# A nanobody against heat-shock protein 15

The target is heat-shock protein 15: MAEMRIDKWLWAARFFKTRALASKACELGRIESNGQRAKAAREVRVGDMLRVKNEAGDFHVEVLLLSEVRGPAAVAQTLYRETEESQQARLKAAEERKEMMRMGAVTEGRPSKRDRQELKRLRGRIHRF

The starting binder is a nanobody (VHH): QVQLVESGGGLVQAGGSLRLSCGASGTDISRSYVGWYRQASGKQRELVASIHRRGFTEYADSVKGRFTISRDNAKNTVYLQMNSLKPEDTAVYYCKAEEVVGGKRVEYWGQGTQVTVSS

Here is the predicted structure of the unmutated complex.
Amino acid sequence: MAEMRIDKWLWAARFFKTRALASKACELGRIESNGQRAKAAREVRVGDMLRVKNEAGDFHVEVLLLSEVRGPAAVAQTLYRETEESQQARLKAAEERKEMMRMGAVTEGRPSKRDRQELKRLRGRIHRF
Amino acid sequence: QVQLVESGGGLVQAGGSLRLSCGASGTDISRSYVGWYRQASGKQRELVASIHRRGFTEYADSVKGRFTISRDNAKNTVYLQMNSLKPEDTAVYYCKAEEVVGGKRVEYWGQGTQVTVSS
Repeated sequence: MAEMRIDKWLWAARFFKTRALASKACELGRIESNGQRAKAAREVRVGDMLRVKNEAGDFHVEVLLLSEVRGPAAVAQTLYRETEESQQARLKAAEERKEMMRMGAVTEGRPSKRDRQELKRLRGRIHRF
Repeated sequence: QVQLVESGGGLVQAGGSLRLSCGASGTDISRSYVGWYRQASGKQRELVASIHRRGFTEYADSVKGRFTISRDNAKNTVYLQMNSLKPEDTAVYYCKAEEVVGGKRVEYWGQGTQVTVSS
């Protein structure tokens, strides 16, 4: 295939669970290519710099490979290189979530109803997939 | 076989400048990510600056405005211009190249060059 649509690439790279969700993210302005808002049909090429906003975070990546096939996560991750800044920001956010959950568990052997409700609320804010 | 050779390190007084070079053979760095990393004694190796195949650059906060990464495709060489050097910039500086070969990411490292900044 000579052309690769960005919505298909985003799905193949596992940024979105379905192609429809990837297309919707483009409609909502959550996807940029080389500094410009990208429509779902935007052609993606090796070397493009993409910004991808999804429930897991704000990713800044270089496209390394094109694929029409959605493989397992380890293979999908070979399609792109995430910038160091983007990766560090996401790792820091994950550590902060993990520490908040650990604090809830450590305050008592069995978390109180209030503690469990707070943990659920924090999880809902951070991740909605 | 891919080889990366760093040069340009040395001893310099605070406020001075150095230009590091990373010469490559066995790969075309115009098609590669190239990054400069540094490791001070007793510390983890950290990214200093990188340049992507289409020219996007990335800098550590501690060096922004002082360091500049650039690439000369004709010489197959990547440079790190280091200005306004501080003693905390003292480290071994390593060049890393990454490329995609047969659908897989492959990385290569140079042997490192020492930079020492005296106060």

The site covers target strand residues, including G47 to M49, H60, E62 and Y80 to E82, along with nearby loops and helices. The nanobody's CDR2 meets the stretch around target M49 and E62 and reaches target E84. Its CDR3 lies by target L64 and L65, and both CDR1 and CDR3 contact target R81. Residues are numbered sequentially along each chain, not by an antibody scheme.

All structures here are computed, and each effect comes from comparing predicted interfaces, not from measurement. Every mutation is in the nanobody, and each mutant is made from and compared with the current lead, the best design up to that point.

## CDR1 and the middle of CDR2

What happens when Y33L in CDR1 is combined with R53S in CDR2?

Result: The predicted effect is strongly negative. In the starting design, Y33 rests against target R81, and R53 against target G47 and E62. The mutant cannot be placed reliably on the target, and this pair alone does not show which mutation is responsible.

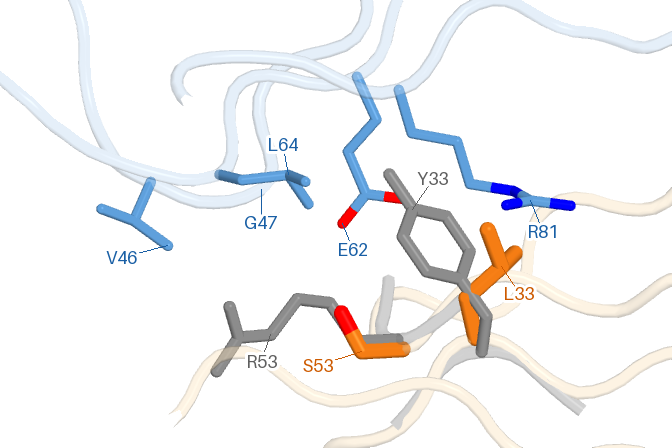
Y33L and R53S laid onto the earlier pose near target G47, E62 and R81, with old side chains in gray, new ones in orange and target residues in blue. Here and below, any dashes link polar atoms that lie close in one sampled model; the text counts only contacts that most of the models share.

What does R53S do by itself?

Result: The predicted effect is positive, and this mutant becomes the current lead. The long arginine lay against target G47 and E62, whereas the serine makes a hydrogen bond to E62. A small hydroxyl group seems well placed for that carboxylate. This also points to Y33L as the likely problem in the previous mutant.

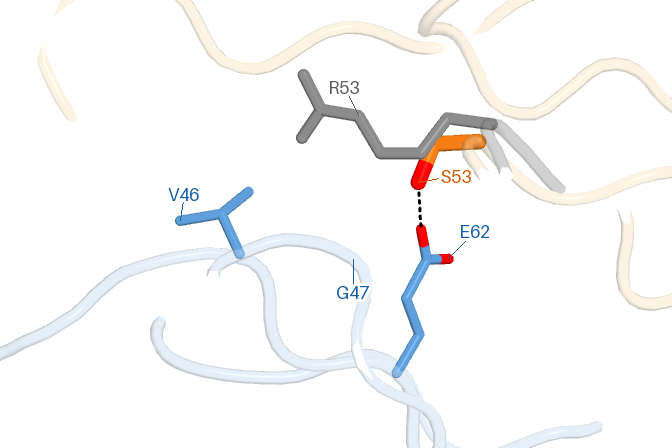
R53S beside target V46, G47 and E62.

How does the neighboring CDR2 mutation R54L fare?

Result: Its predicted effect is strongly negative. R54 makes a hydrogen bond to the backbone of target V46, contacts target G47 and forms a salt bridge with target D48. Leucine can supply neither polar interaction, which may be why the mutant has no dependable placement.

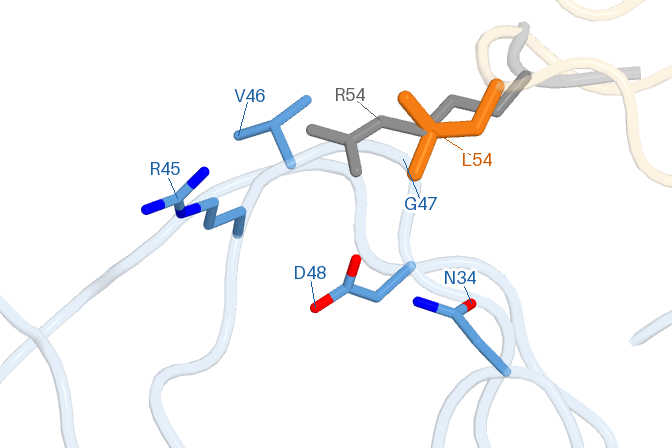
R54L near target R45, V46, G47 and D48.

## CDR3 and the CDR2 contacts

What comes of pairing S53T in CDR2 with R105Y in CDR3?

Result: Together they have a large negative predicted effect. In the current lead, S53 bonds to target E62, while R105 lies against target L64, close to the like charge of target R81. Threonine keeps a hydroxyl but adds a methyl group, and tyrosine removes the charge. The mutant's position is uncertain, and the two effects cannot be separated.

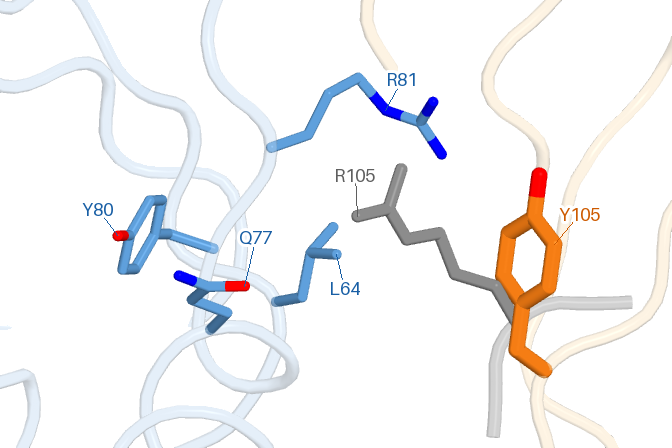
R105Y laid onto the earlier pose near target L64, Y80 and R81.

What about G102D with R105L, both in CDR3?

Result: Here the predicted effect is strongly negative, with no reliable binding arrangement. G102 has no consistent target contact, though replacing a glycine can restrict a loop's shape. Leucine at 105 might seem a natural partner for target L64 and would remove a positive charge near target R81, but the pair shows no such benefit.

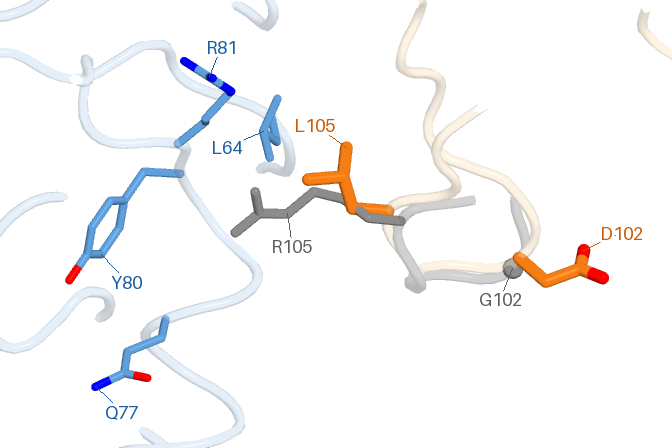
R105L and G102D, with target L64, Q77, Y80 and R81.

How does CDR2 respond to F56Y and E58R?

Result: The predicted effect is negative by a wide margin, and the complex becomes uncertain. F56 sits against target M49, H60 and T83. E58 contacts target T83 and E84 and makes hydrogen bonds to the backbone of target E84 and E85. Arginine cannot accept hydrogen bonds from backbone NH groups as glutamate can, a plausible cost, though the added hydroxyl at 56 may also matter.

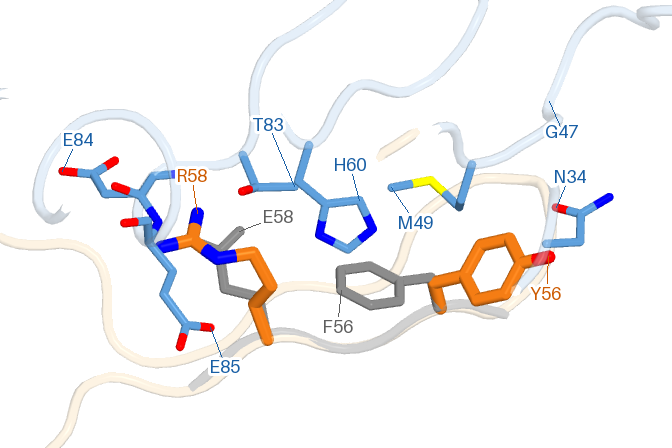
E58R and F56Y laid onto the earlier pose near target M49, H60, T83, E84 and E85.

What is the effect of V100Y in CDR3?

Result: It is predicted to be strongly negative. V100 makes a compact hydrophobic contact with target L65. The mutant has no trustworthy placement, perhaps because the much larger ring does not fit that space.

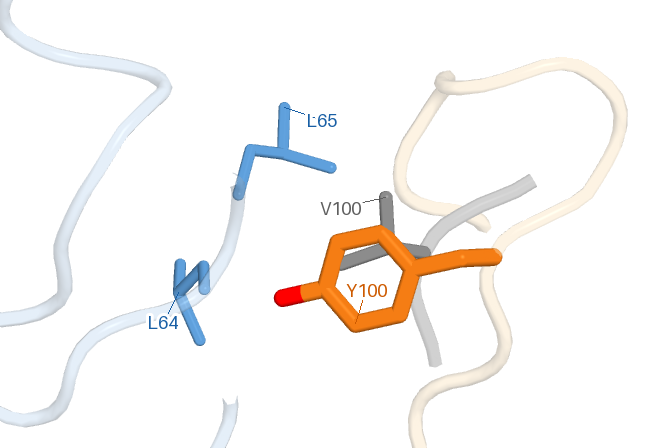
V100Y beside target L64 and L65.

What follows from R54K in CDR2 together with G103R in CDR3?

Result: The pair has a positive predicted effect and gives a new current lead. K54 keeps the hydrogen bond to the backbone of target V46 and the contact with target G47, but loses the salt bridge to target D48. Unlike leucine, lysine is still a charged hydrogen-bond donor, which may explain why it is tolerated. G103 only grazed target L65 and T78, and R103 grazes target L65 and L79. These contacts do not explain the gain, and neither mutation can be credited alone.

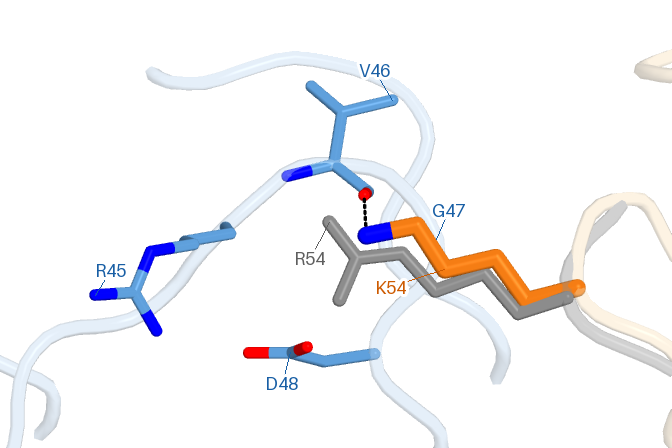
R54K near target V46, G47 and D48.

## Around target R81 and along CDR3

What does Y33W do in CDR1?

Result: A large negative effect is predicted. Tryptophan lies against target R81 as tyrosine did, but other contacts shift. Binder V100 gains a contact with target T78, and binder R105 a hydrogen bond to the backbone of target Q77. Meanwhile binder K54 loses its bond to target V46, F56 leaves target H60, and E98 no longer nestles against target R81. The larger ring appears to nudge the whole interface out of position.

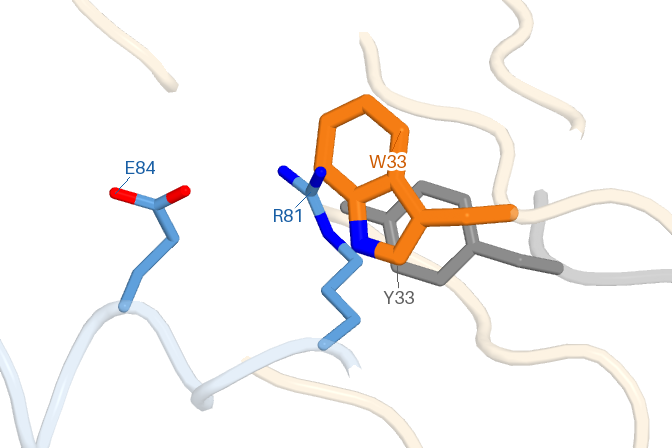
Y33W with target R81 and E84.

How does R105L fare as a single CDR3 mutation?

Result: The predicted effect is strongly negative, with no settled position on the target. R105 contacts target L64 and, despite the nearby positive charge of target R81, does better than leucine. Its length or polar tip may matter, since the tyrosine mutant also fared poorly, but the contacts leave the reason open.

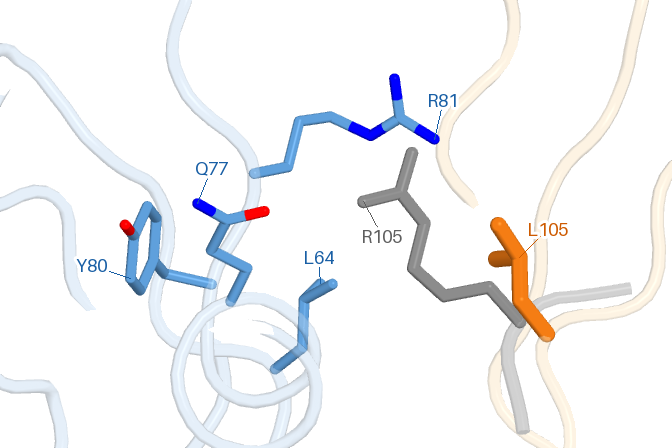
R105L laid onto the earlier pose near target L64, Y80 and R81.

What happens with the CDR3 charge reversal E99R?

Result: The predicted effect is about neutral, so the current lead stays. Neither side chain keeps a consistent contact with the target, which probably explains why the charge matters so little.

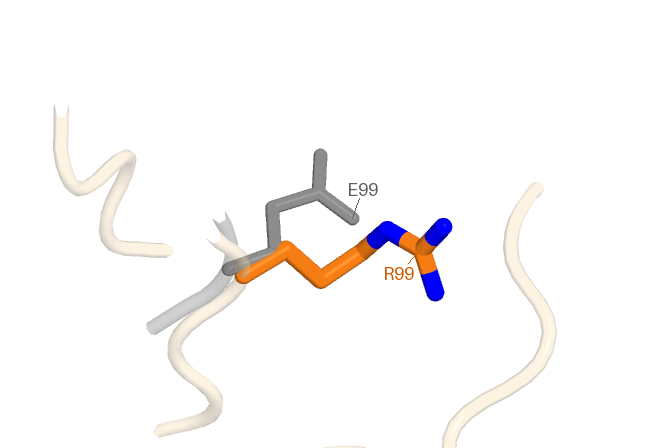
E99R, with no target residue near enough to be drawn.

What about Y33K in CDR1 with G102D in CDR3?

Result: Their joint predicted effect is strongly negative, and the mutant cannot be docked with confidence. Lysine replaces the ring against target R81 with a charge that could repel it. G102 only brushes target L65, and aspartate would put a charge near that hydrophobic side chain. Either mutation could contribute.

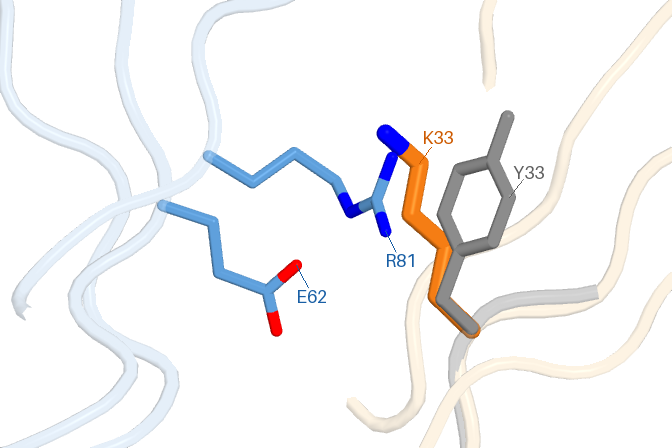
Y33K laid onto the earlier pose near target E62 and R81.

How do Y33A in CDR1 and E98D in CDR3 behave together?

Result: The prediction shows a large negative effect and an uncertain complex. Both original residues lie against target R81, and E98 also forms a salt bridge with it. Removing the ring and shortening the acid may leave that arginine poorly held from two directions.

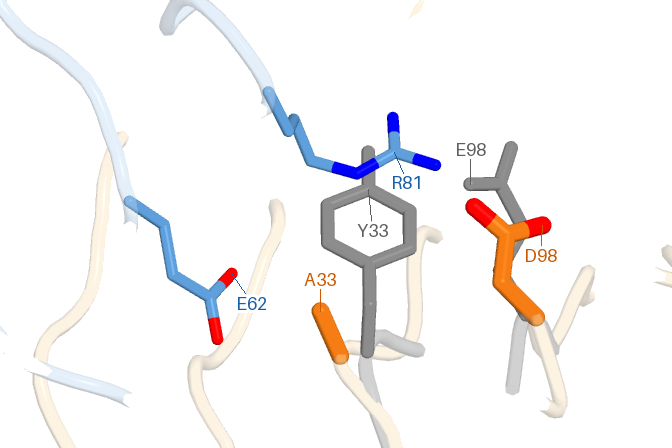
E98D and Y33A laid onto the earlier pose near target E62 and R81.

What does Y33Q do alone?

Result: The predicted effect is strongly negative, with no reliable placement. Glutamine can make hydrogen bonds but offers target R81 no aromatic face. Taken with the leucine, lysine, alanine and tryptophan mutants, this suggests that position 33 needs a ring of about tyrosine's size.

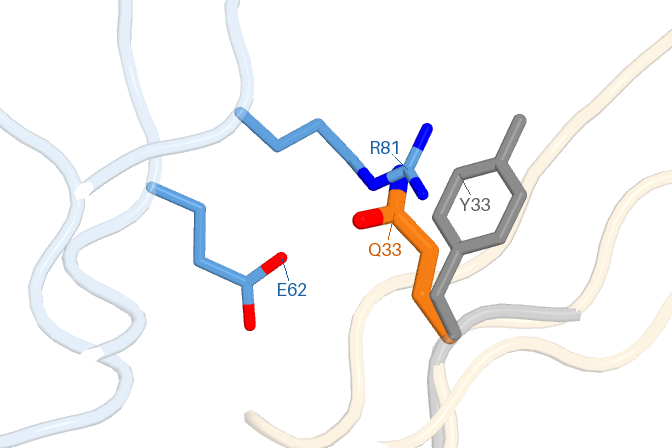
Y33Q laid onto the earlier pose near target E62 and R81.

## CDR2 and CDR3 across the target's strands

What comes of F56V in CDR2 with R103Y in CDR3?

Result: The combination is strongly negative in the prediction. F56 spans target M49 and H60, while valine reaches only M49. R103 grazed target L65 and L79, and Y103 instead makes a backbone hydrogen bond with target T78. Binder E58 also loses its bond to the backbone of target E85. A loosened CDR2 may outweigh the new bond, although neither mutation is tested alone.

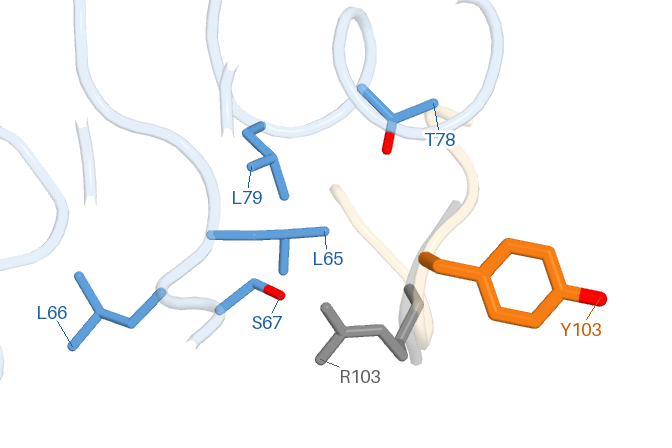
R103Y near target L65, T78 and L79.

How does E98D fare by itself in CDR3?

Result: Its predicted effect is negative, though milder than when paired with Y33A. Aspartate keeps both the close contact and the salt bridge with target R81, so no lost contact explains the drop. The shorter side chain may hold the bridge in a less favorable geometry.

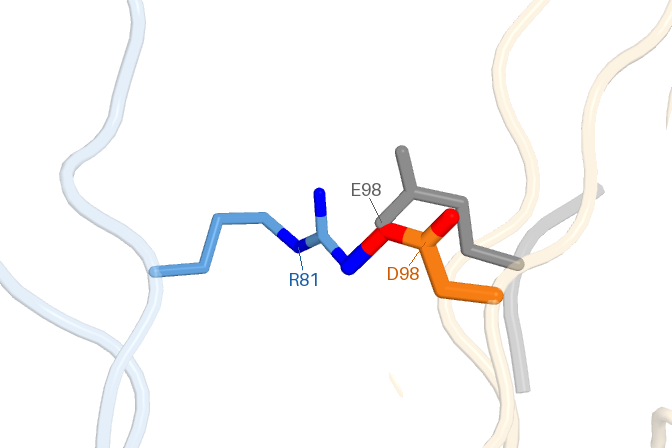
E98D beside target R81.

What does the same substitution do in CDR2, as E58D?

Result: The predicted effect is strongly negative, and the nanobody's position becomes uncertain. E58 lies along target T83 and E84 and bonds to the backbone of target E84 and E85. Aspartate has the same charge but may fall short of those backbone groups. With the E58R mutant, this suggests that an acceptor at the right distance is what counts.

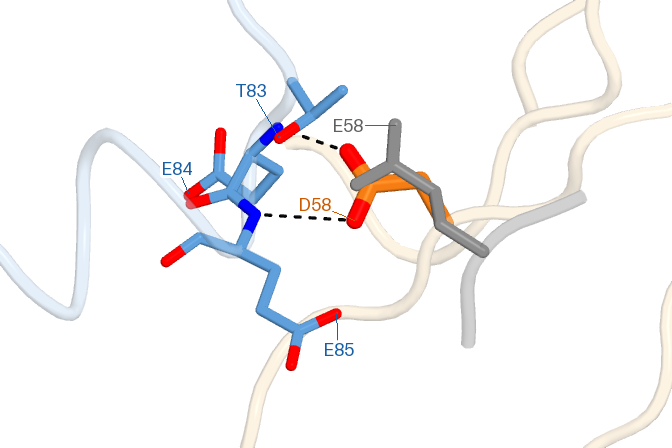
E58D near target T83, E84 and E85.

What happens with H52Y in CDR2 and K104H in CDR3?

Result: A positive effect is predicted, and the mutant takes over as the current lead. H52 contacted target E62 and made a hydrogen bond to it. Y52 gives up that bond but spreads across target M49, E62, R81 and T83, and binder K54 now forms a salt bridge with target D48. Position 104 has no consistent target contact before or after. The broader packing of tyrosine is a plausible explanation, but the two mutations are not separated.

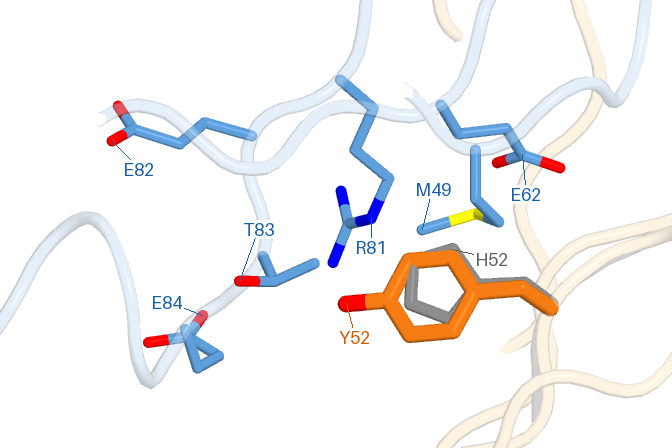
H52Y among target M49, E62, R81 and T83.

## The resulting design and what the target favors

That mutant is the best overall, carrying H52Y, R53S, R54K, G103R and K104H. Its predicted interface is confident and far better than the starting one. In this model, binder R103 also makes a hydrogen bond to target T78.

Its sequence is: QVQLVESGGGLVQAGGSLRLSCGASGTDISRSYVGWYRQASGKQRELVASIYSKGFTEYADSVKGRFTISRDNAKNTVYLQMNSLKPEDTAVYYCKAEEVVGRHRVEYWGQGTQVTVSS

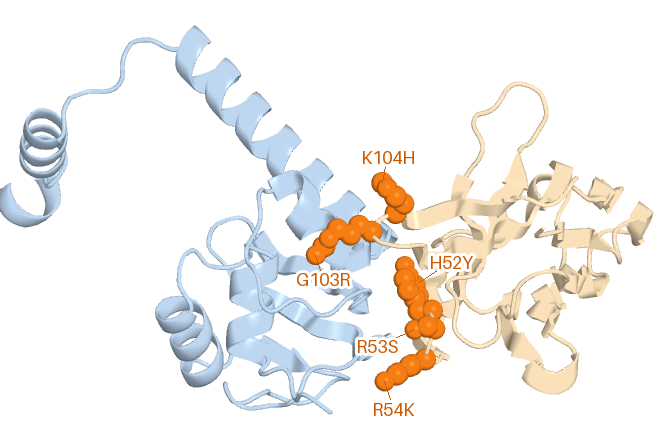
The whole final complex, with the target in pale blue, the binder in pale orange and side chains that differ from the start as orange spheres.

The predictions favor a binder that holds target R81 with a tyrosine at 33 and a full-length glutamate at 98. In CDR2, they favor serine at 53 for target E62, a positively charged donor at 54 for target V46 and D48, and glutamate at 58 for the backbone of target E84 and E85. Tyrosine at 52 and phenylalanine at 56 cover the surface around target M49, though the evidence for both comes from paired mutations. Near target L64 and L65, the predictions favor a compact valine at 100 and arginine at 105, while binder position 99 tolerates either charge.

They disfavor replacing binder Y33, shortening the glutamate at 58 or 98, putting leucine at 54 or 105, and crowding position 100 with a large ring. Keeping a charge or a ring is not always enough, because this site appears to depend on side-chain length and shape as well.